# Reshaping a minibinder against a STAS domain

The target is a STAS domain-containing protein from Gammaproteobacteria, possibly just one domain of it. The binder is a helical protein of 63 residues.

Target: MSPSSNGLSGLGVSLIRVSDNQLAISGDMLFASATRLRSEGQKLIPGMADRISVDLSQVGRVGSVGISVLMCWLRMAQVLGKTLVFVNAPDDMLDVSRVSSLDTVIPFSS

Starting binder: SEREDKAFILQTKLIDLRLLYKKQKKNGEDTSSVIKQLKDLTKELKKVNPELGEIFSKVNKIN

Co-folded model of the target and the binder:
């Protein structure tokens, strides 16, 4: 059975807990899946390690709503006292973040 | 929660508006409507989530 989240079935995106300290997103981060993607991450993060990386290397298309999802997870992690970093973000996600000046808020790592 | 959902919607709209603002600015188009919407929605976000609203007030400095 695929480790993809059942709450995201049919929405063109998957969120996988790779390890105690790593999440991975694959697929498109668009309006249709965003609310569910947000809540699936909010279910996983509390049970994970204090330092979590989110691997974005397999993300396809990303809308503004995808940046908004990352913001929601970041805020939750901060409330829980956890460090959340986003790694391997595709260029267009980084571009949206820079244009909206959220690159100073969202901890992207290369 | 209803407040978290509202904040999520508002911040997504704000990101969209900033992208539109930058596109209009680059293309030499009128930005006055987008600037007004940015200011109005940031005020609404501050009511729902003051910390998040302050973040967007700082990053939305286009004046």
């Amino acid at each position: 059975m695929s480790p993809s989240s059942n709450g995201l079935s049919g929405l063109g995106v998957s969120l996988i807990r790779v390890s105690d300290n790593q999440l991975a997103i694959s697929g498109d981060m668009l309006f249709a899946s965003a609310t569910r993607l947000r809540s699936e991450g909010q279910k996983l993060i509390p049970g994970m390690a204090d330092r979590i990386s989110v691997d974005l290397s397999q993300v396809g298309r990303v809308g503004s709503v995808g940046i908004s999802v990352l913001m929601c997870w970041l805020r939750m992690a901060q409330v829980l006292g956890k460090t959340l970093v986003f790694v391997n973000a595709p260029d267009d996600m980084l571009d949206v973040s820079r244009v909206s000046s959220l690159d100073t808020v969202i901890p992207f790592s290369s | 929660s209803e407040r978290e959902d509202k904040a999520f919607i508002l911040q997504t709209k704000l990101i969209d508006l900033r992208l539109l603002y930058k596109k209009q600015k680059k293309n030499g188009e009128d930005t006055s409507s987008v600037i007004k919407q940015l200011k109005d929605l940031t005020k609404e976000l501050k009511k729902v989530n003051p910390e998040l609203g302050e973040i967007f007030s700082k990053v939305n400095k286009i004046n």

The site is mostly helical, taking in the target's Ala34, Thr35 and Arg38, a stretch from Ser64 to Arg75, and another from Val96 to Val105. Every structure and binding effect here comes from computer prediction, not measurement. Each mutant carries substitutions in the binder and is compared with the parent sequence, the best design so far.

## Helix 1 and its neighbours

What happens when the binder takes Glu4Gln, Asp5Leu, Gln11Asn and Arg18His?

Prediction: affinity is expected to stay about level, and the parent stands. Leu5 forfeits the salt bridge to target Arg38, and His18 loses the hydrogen bonds to target Ser100 and Ser101. Gln4 only grazes the target. Asn11 keeps one hydrogen bond to target Ser68 and meets Met71, so new packing may offset the polar losses.

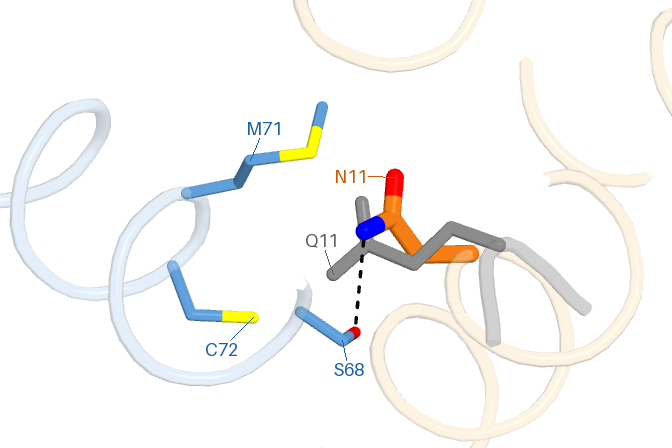
Gln11Asn beside target Ser68, Met71 and Cys72, with the old side chain gray, the new one orange and target residues blue. In every panel, a dashed line is a polar contact in that particular model; the text goes by what most predictions agree on, which may be fewer bonds.

How do Gln11Glu, Thr12Tyr, Leu52Met and Val59Leu fare together?

Prediction: modelled affinity falls. Glu11 gains a salt bridge to target Arg75 and Tyr12 reaches target Phe31, but both positions lose their hydrogen bonds to target Ser68, a plausible cost. Met52 shifts from the target's Arg75 to its Met71, while Leu59 adds contact with its Leu102.

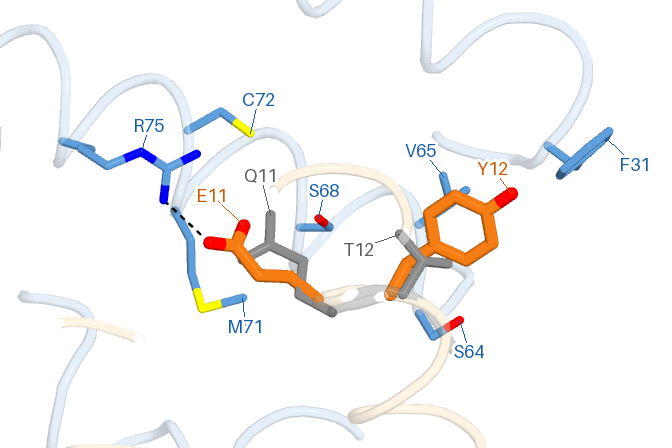
Gln11Glu and Thr12Tyr near target Phe31, Val65, Ser68 and Arg75.

What does Lys39Glu, in helix 2, do?

Prediction: computed affinity hardly moves, and the parent is kept. Neither side chain makes lasting contact with the target, which probably explains why reversing the charge matters little.

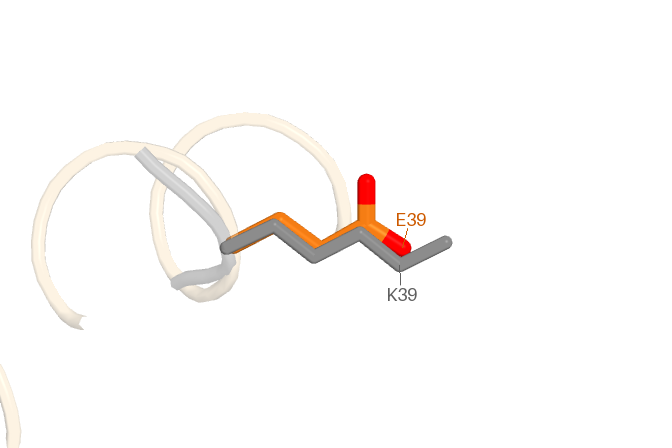
Lys39Glu, with no target residue near enough to draw.

## The middle of helix 1

What is the effect of Ile15Leu?

Prediction: predicted affinity falls. Leucine meets the same target residues as isoleucine: Ser64, Ile67, Ser68 and Leu102. However, binder Gln11 loses a hydrogen bond to Ser68 and binder Phe56 leaves Leu102, although binder Asn49 gains a bond to target Arg75. Moving the side chain's branch point may unsettle the surrounding fit.

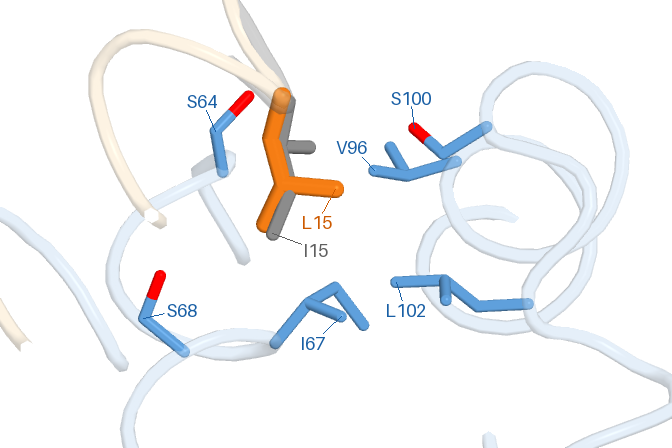
Ile15Leu among target Ser64, Ile67, Ser68 and Leu102.

And Ile15His?

Prediction: modelled affinity falls sharply. Histidine hydrogen-bonds to target Ser100 but loses target Ser68 and Leu102. Binder Gln11 also loses its bonds to Ser68, and binder Arg18 its bond to target Ser101. A flat, polar ring seems ill suited to this largely hydrophobic spot.

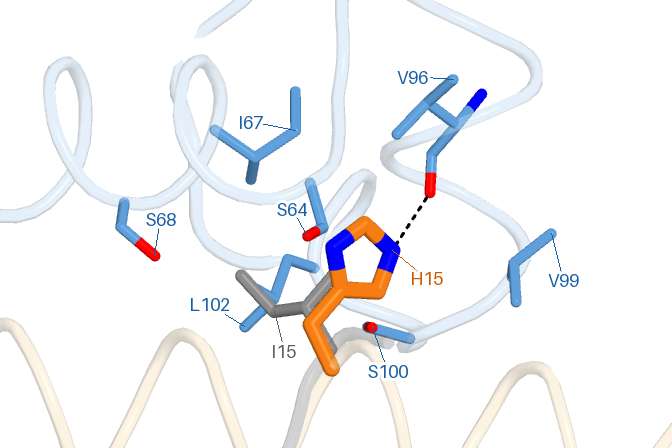
Ile15His among target Ser64, Ile67, Ser100 and Leu102.

What follows from Lys22Ala, further along the helix?

Prediction: computed affinity rises, and this mutant becomes the parent sequence. Lysine lies against target Val99, which alanine merely brushes, and binder Leu19 gains contact with target Ser100. Removing a flexible, charged chain from beside a hydrophobic residue may help, as may alanine's preference for helices.

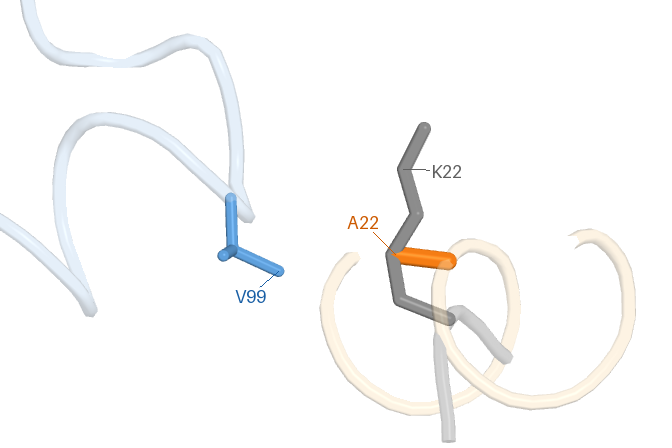
Lys22Ala next to target Val99.

## Across helices 1 and 3

How does the new parent respond to Asp5Gln, Phe8Tyr, Gln11Met and Ile55Phe?

Prediction: there is a large fall in predicted affinity. Gln5 reduces the salt bridge with target Arg38 to a hydrogen bond. Tyr8 keeps most of phenylalanine's contacts and bonds to target Thr35, while Met11 cannot hydrogen-bond to target Ser68 as glutamine does. Phe55 still meets target Val105. The lost polar bonds or the bulkier rings could be responsible.

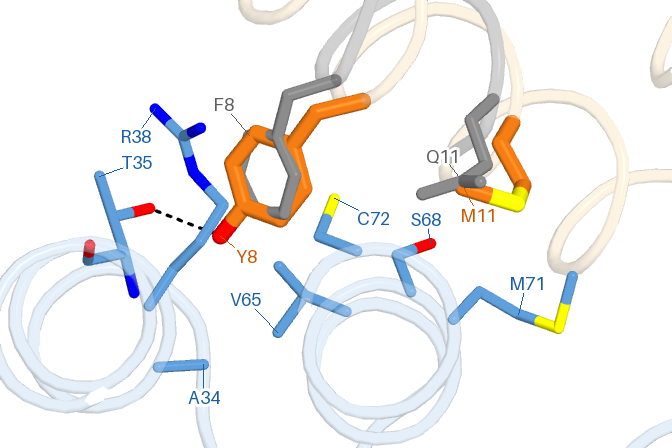
Phe8Tyr and Gln11Met near target Thr35, Arg38, Ser68 and Met71.

What about Asp16Ser, Leu19Val, Ile55Leu and Ile62Gln?

Prediction: modelled affinity rises, and all four pass into the parent sequence. Ser16 preserves the hydrogen bond to target Ser64 without a charge. Val19 keeps target Val99 but gives up Val96 and Ser100. Leu55 retains target Val105, and Gln62 newly skims target Ser101 and Thr104. These contacts do not explain the gain, and no substitution can be singled out.

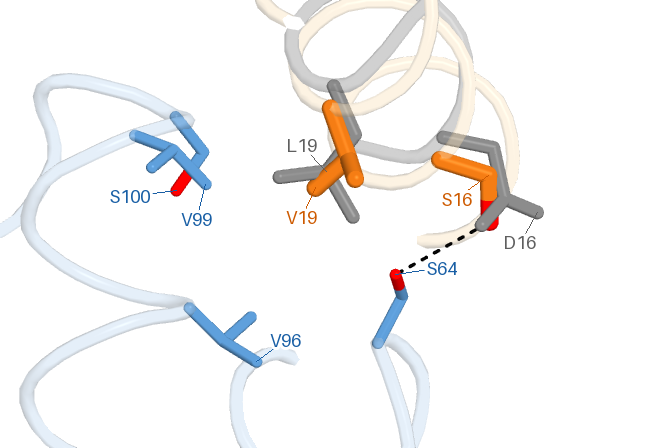
Leu19Val and Asp16Ser near target Ser64, Val96, Val99 and Ser100.

Where do Leu52Phe and Val59Ala lead in helix 3?

Prediction: computed affinity falls. Phe52 keeps target Arg75 and adds Cys72, but Ala59 trades the target's Ser101 and Leu102 for its Val105. Binder Arg18 also loses its hydrogen bond to Ser101. Alanine may leave this edge underfilled, though the new ring could also be at fault.

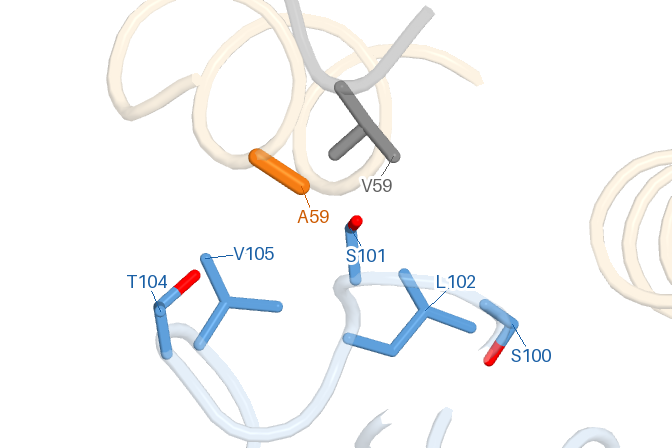
Val59Ala near target Ser101, Leu102 and Val105.

What comes of pairing Ile15Ala with Ala22Pro?

Prediction: predicted affinity falls steeply. Ala15 makes only glancing contact with the target's Ser64, Ser100 and Leu102, probably leaving a cavity where isoleucine sits. Pro22 brushes target Val99 as alanine does, but proline lacks the backbone NH that helices rely on and may add to the damage.

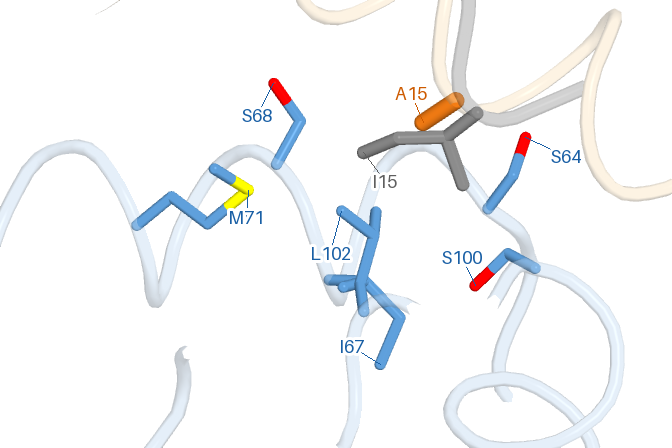
Ile15Ala among target Ser64, Ile67, Ser68 and Leu102.

What do Ala7Val and Val59Leu do together?

Prediction: modelled affinity rises, and both join the parent sequence. Val7 comes just within reach of target Arg75. Leu59 touches target Ser101 and Leu102 more lightly than valine, and binder Ser16 loses its bond to target Ser64, so the contacts offer no clear reason. Val59Leu also appears in an earlier losing mutant, so its own contribution is uncertain.

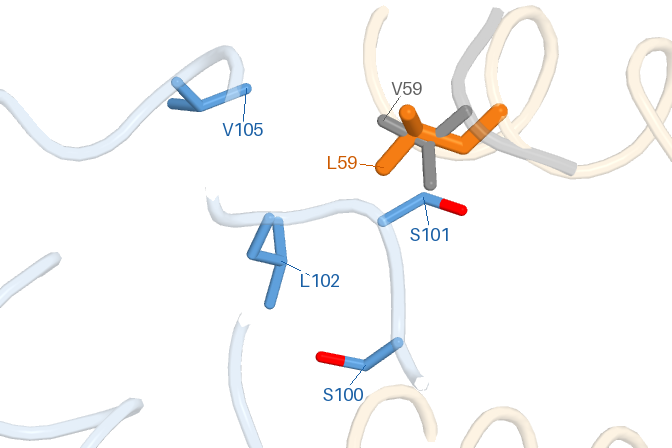
Val59Leu near target Ser101, Leu102 and Val105.

## Helix 2 and the margins

How does Leu41Ile compare?

Prediction: computed affinity is essentially unchanged, so the parent stays. Neither residue at this helix 2 position holds a contact with the target, and one hydrophobic isomer apparently serves as well as the other.

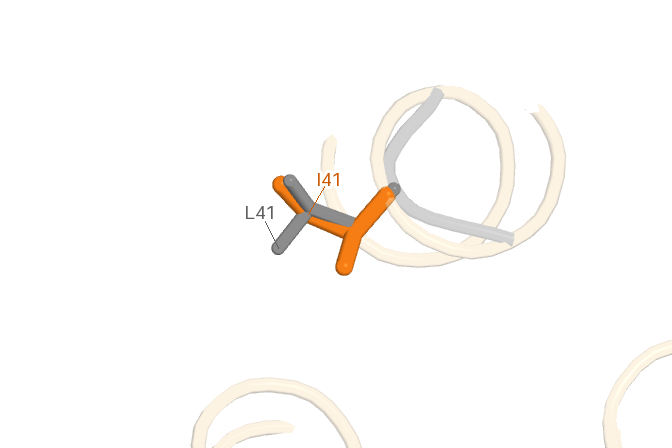
Leu41Ile, with no target residue within drawing distance.

And the set Leu20Glu, Asn49Met, Gln62Lys and Asn63Asp?

Prediction: predicted affinity holds steady, and none is carried forward. Binder positions 20 and 62 have no sustained target contact before or after. In the binder's loops, Met49 settles against target Arg75, which asparagine only grazes, and Asp63 skims target Ser101. Extra contact at the rim seems to add little here.

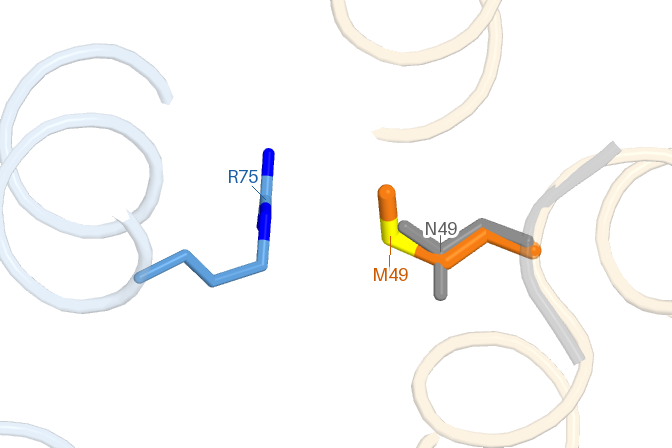
Asn49Met beside target Arg75.

## The first turns of helix 1

What results from Glu4Gln with Gln11Ile?

Prediction: modelled affinity falls. Gln4 loses a backbone hydrogen bond to target Arg38. Ile11 rests against target Ser68 and Met71 but cannot reproduce glutamine's hydrogen bonds to the target's Ser68 and Arg75. Since Glu4Gln is tolerated in the first mutant, position 11 is the likelier cause.

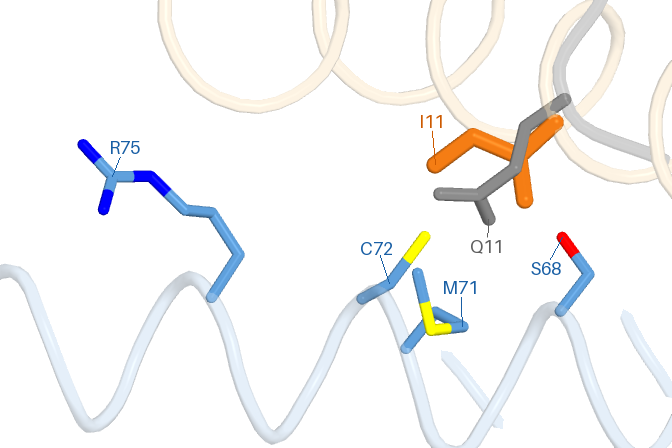
Gln11Ile near target Ser68, Met71, Cys72 and Arg75.

How does the parent take Thr12Asn and Ala22Lys?

Prediction: computed affinity falls. Asn12 keeps threonine's contact with target Val65 and its hydrogen bond to target Ser68, though binder Phe8 loses Val65. Lys22 again lies against target Val99. This reverses a substitution that helps on its own, making lysine a reasonable suspect without clearing asparagine.

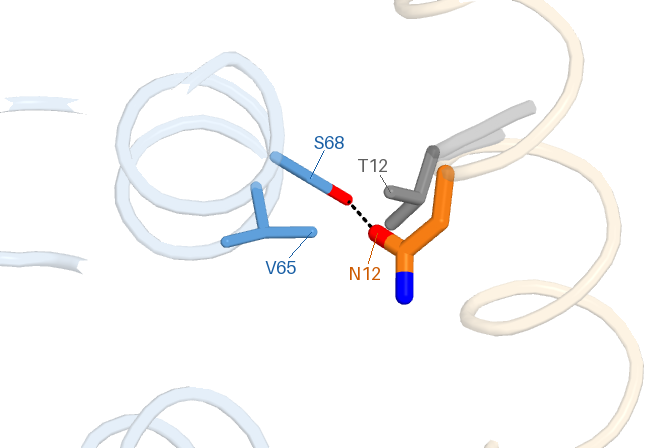
Thr12Asn beside target Val65 and Ser68.

What is the outcome of Asp5Tyr with Phe8Val?

Prediction: predicted affinity falls a long way. Tyr5 loses the salt bridge to target Arg38, though binder Glu4 forms one instead. Val8 has only a backbone hydrogen bond to target Ser68, whereas phenylalanine nestles among the target's Ala34, Arg38, Val65, Ser68, Val69 and Cys72. Binder Thr12 loses its bond to Ser68 too. Emptying the ring's pocket is probably the main cost.

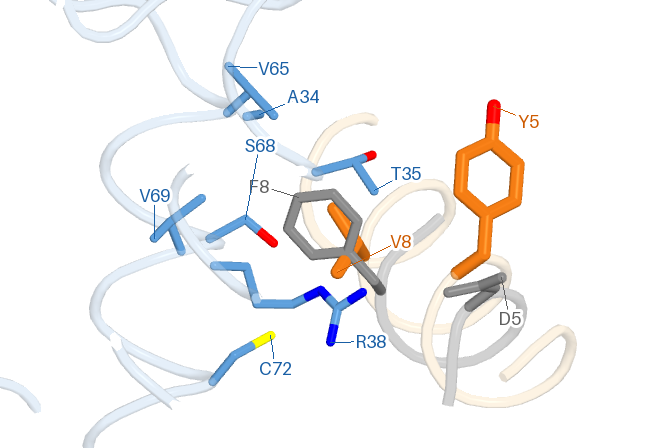
Phe8Val and Asp5Tyr near target Thr35, Arg38, Val65, Ser68 and Cys72.

## The whole interface

The best design carries Ala7Val, Asp16Ser, Leu19Val, Lys22Ala, Ile55Leu, Val59Leu and Ile62Gln. Its predicted affinity is far above the starting binder's, and its interface is modelled with confidence.

Final binder: SEREDKVFILQTKLISLRVLYAKQKKNGEDTSSVIKQLKDLTKELKKVNPELGELFSKLNKQN

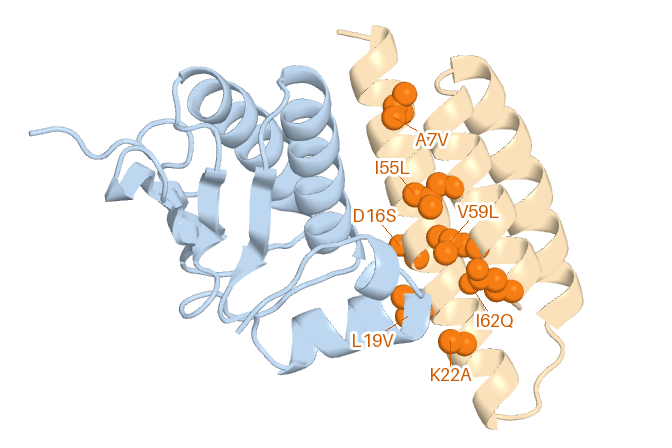
The final complex, with the target pale blue, the binder pale orange and side chains that differ from the start as orange spheres.

The predictions favor two hydrophobic anchors on binder helix 1: phenylalanine at 8, between the target's Arg38, Val65 and Cys72, and isoleucine at 15, against its Ile67 and Leu102. Between them, Gln11 and Thr12 hydrogen-bond to target Ser68, and every mutant that strips position 11 of those bonds entirely fares worse. Binder Asp5 pairs with target Arg38, and binder Arg18 with target Ser100 and Ser101, though one mutant replaces both without a net penalty.

Near target Val99, the models favor small nonpolar residues: alanine at binder position 22, with valine accommodated at 19. Helix 3 supplies hydrophobic support, setting Leu52, Leu55 and Phe56 against the target's Arg75, Val105 and Met71, respectively.

The predictions argue against shrinking either anchor, putting histidine or even leucine at 15, removing hydrogen bonds to target Ser68, and placing lysine or proline at 22. Several of these cautions rest on combined substitutions, so the evidence is clearest for keeping Ile15 and choosing Ala22.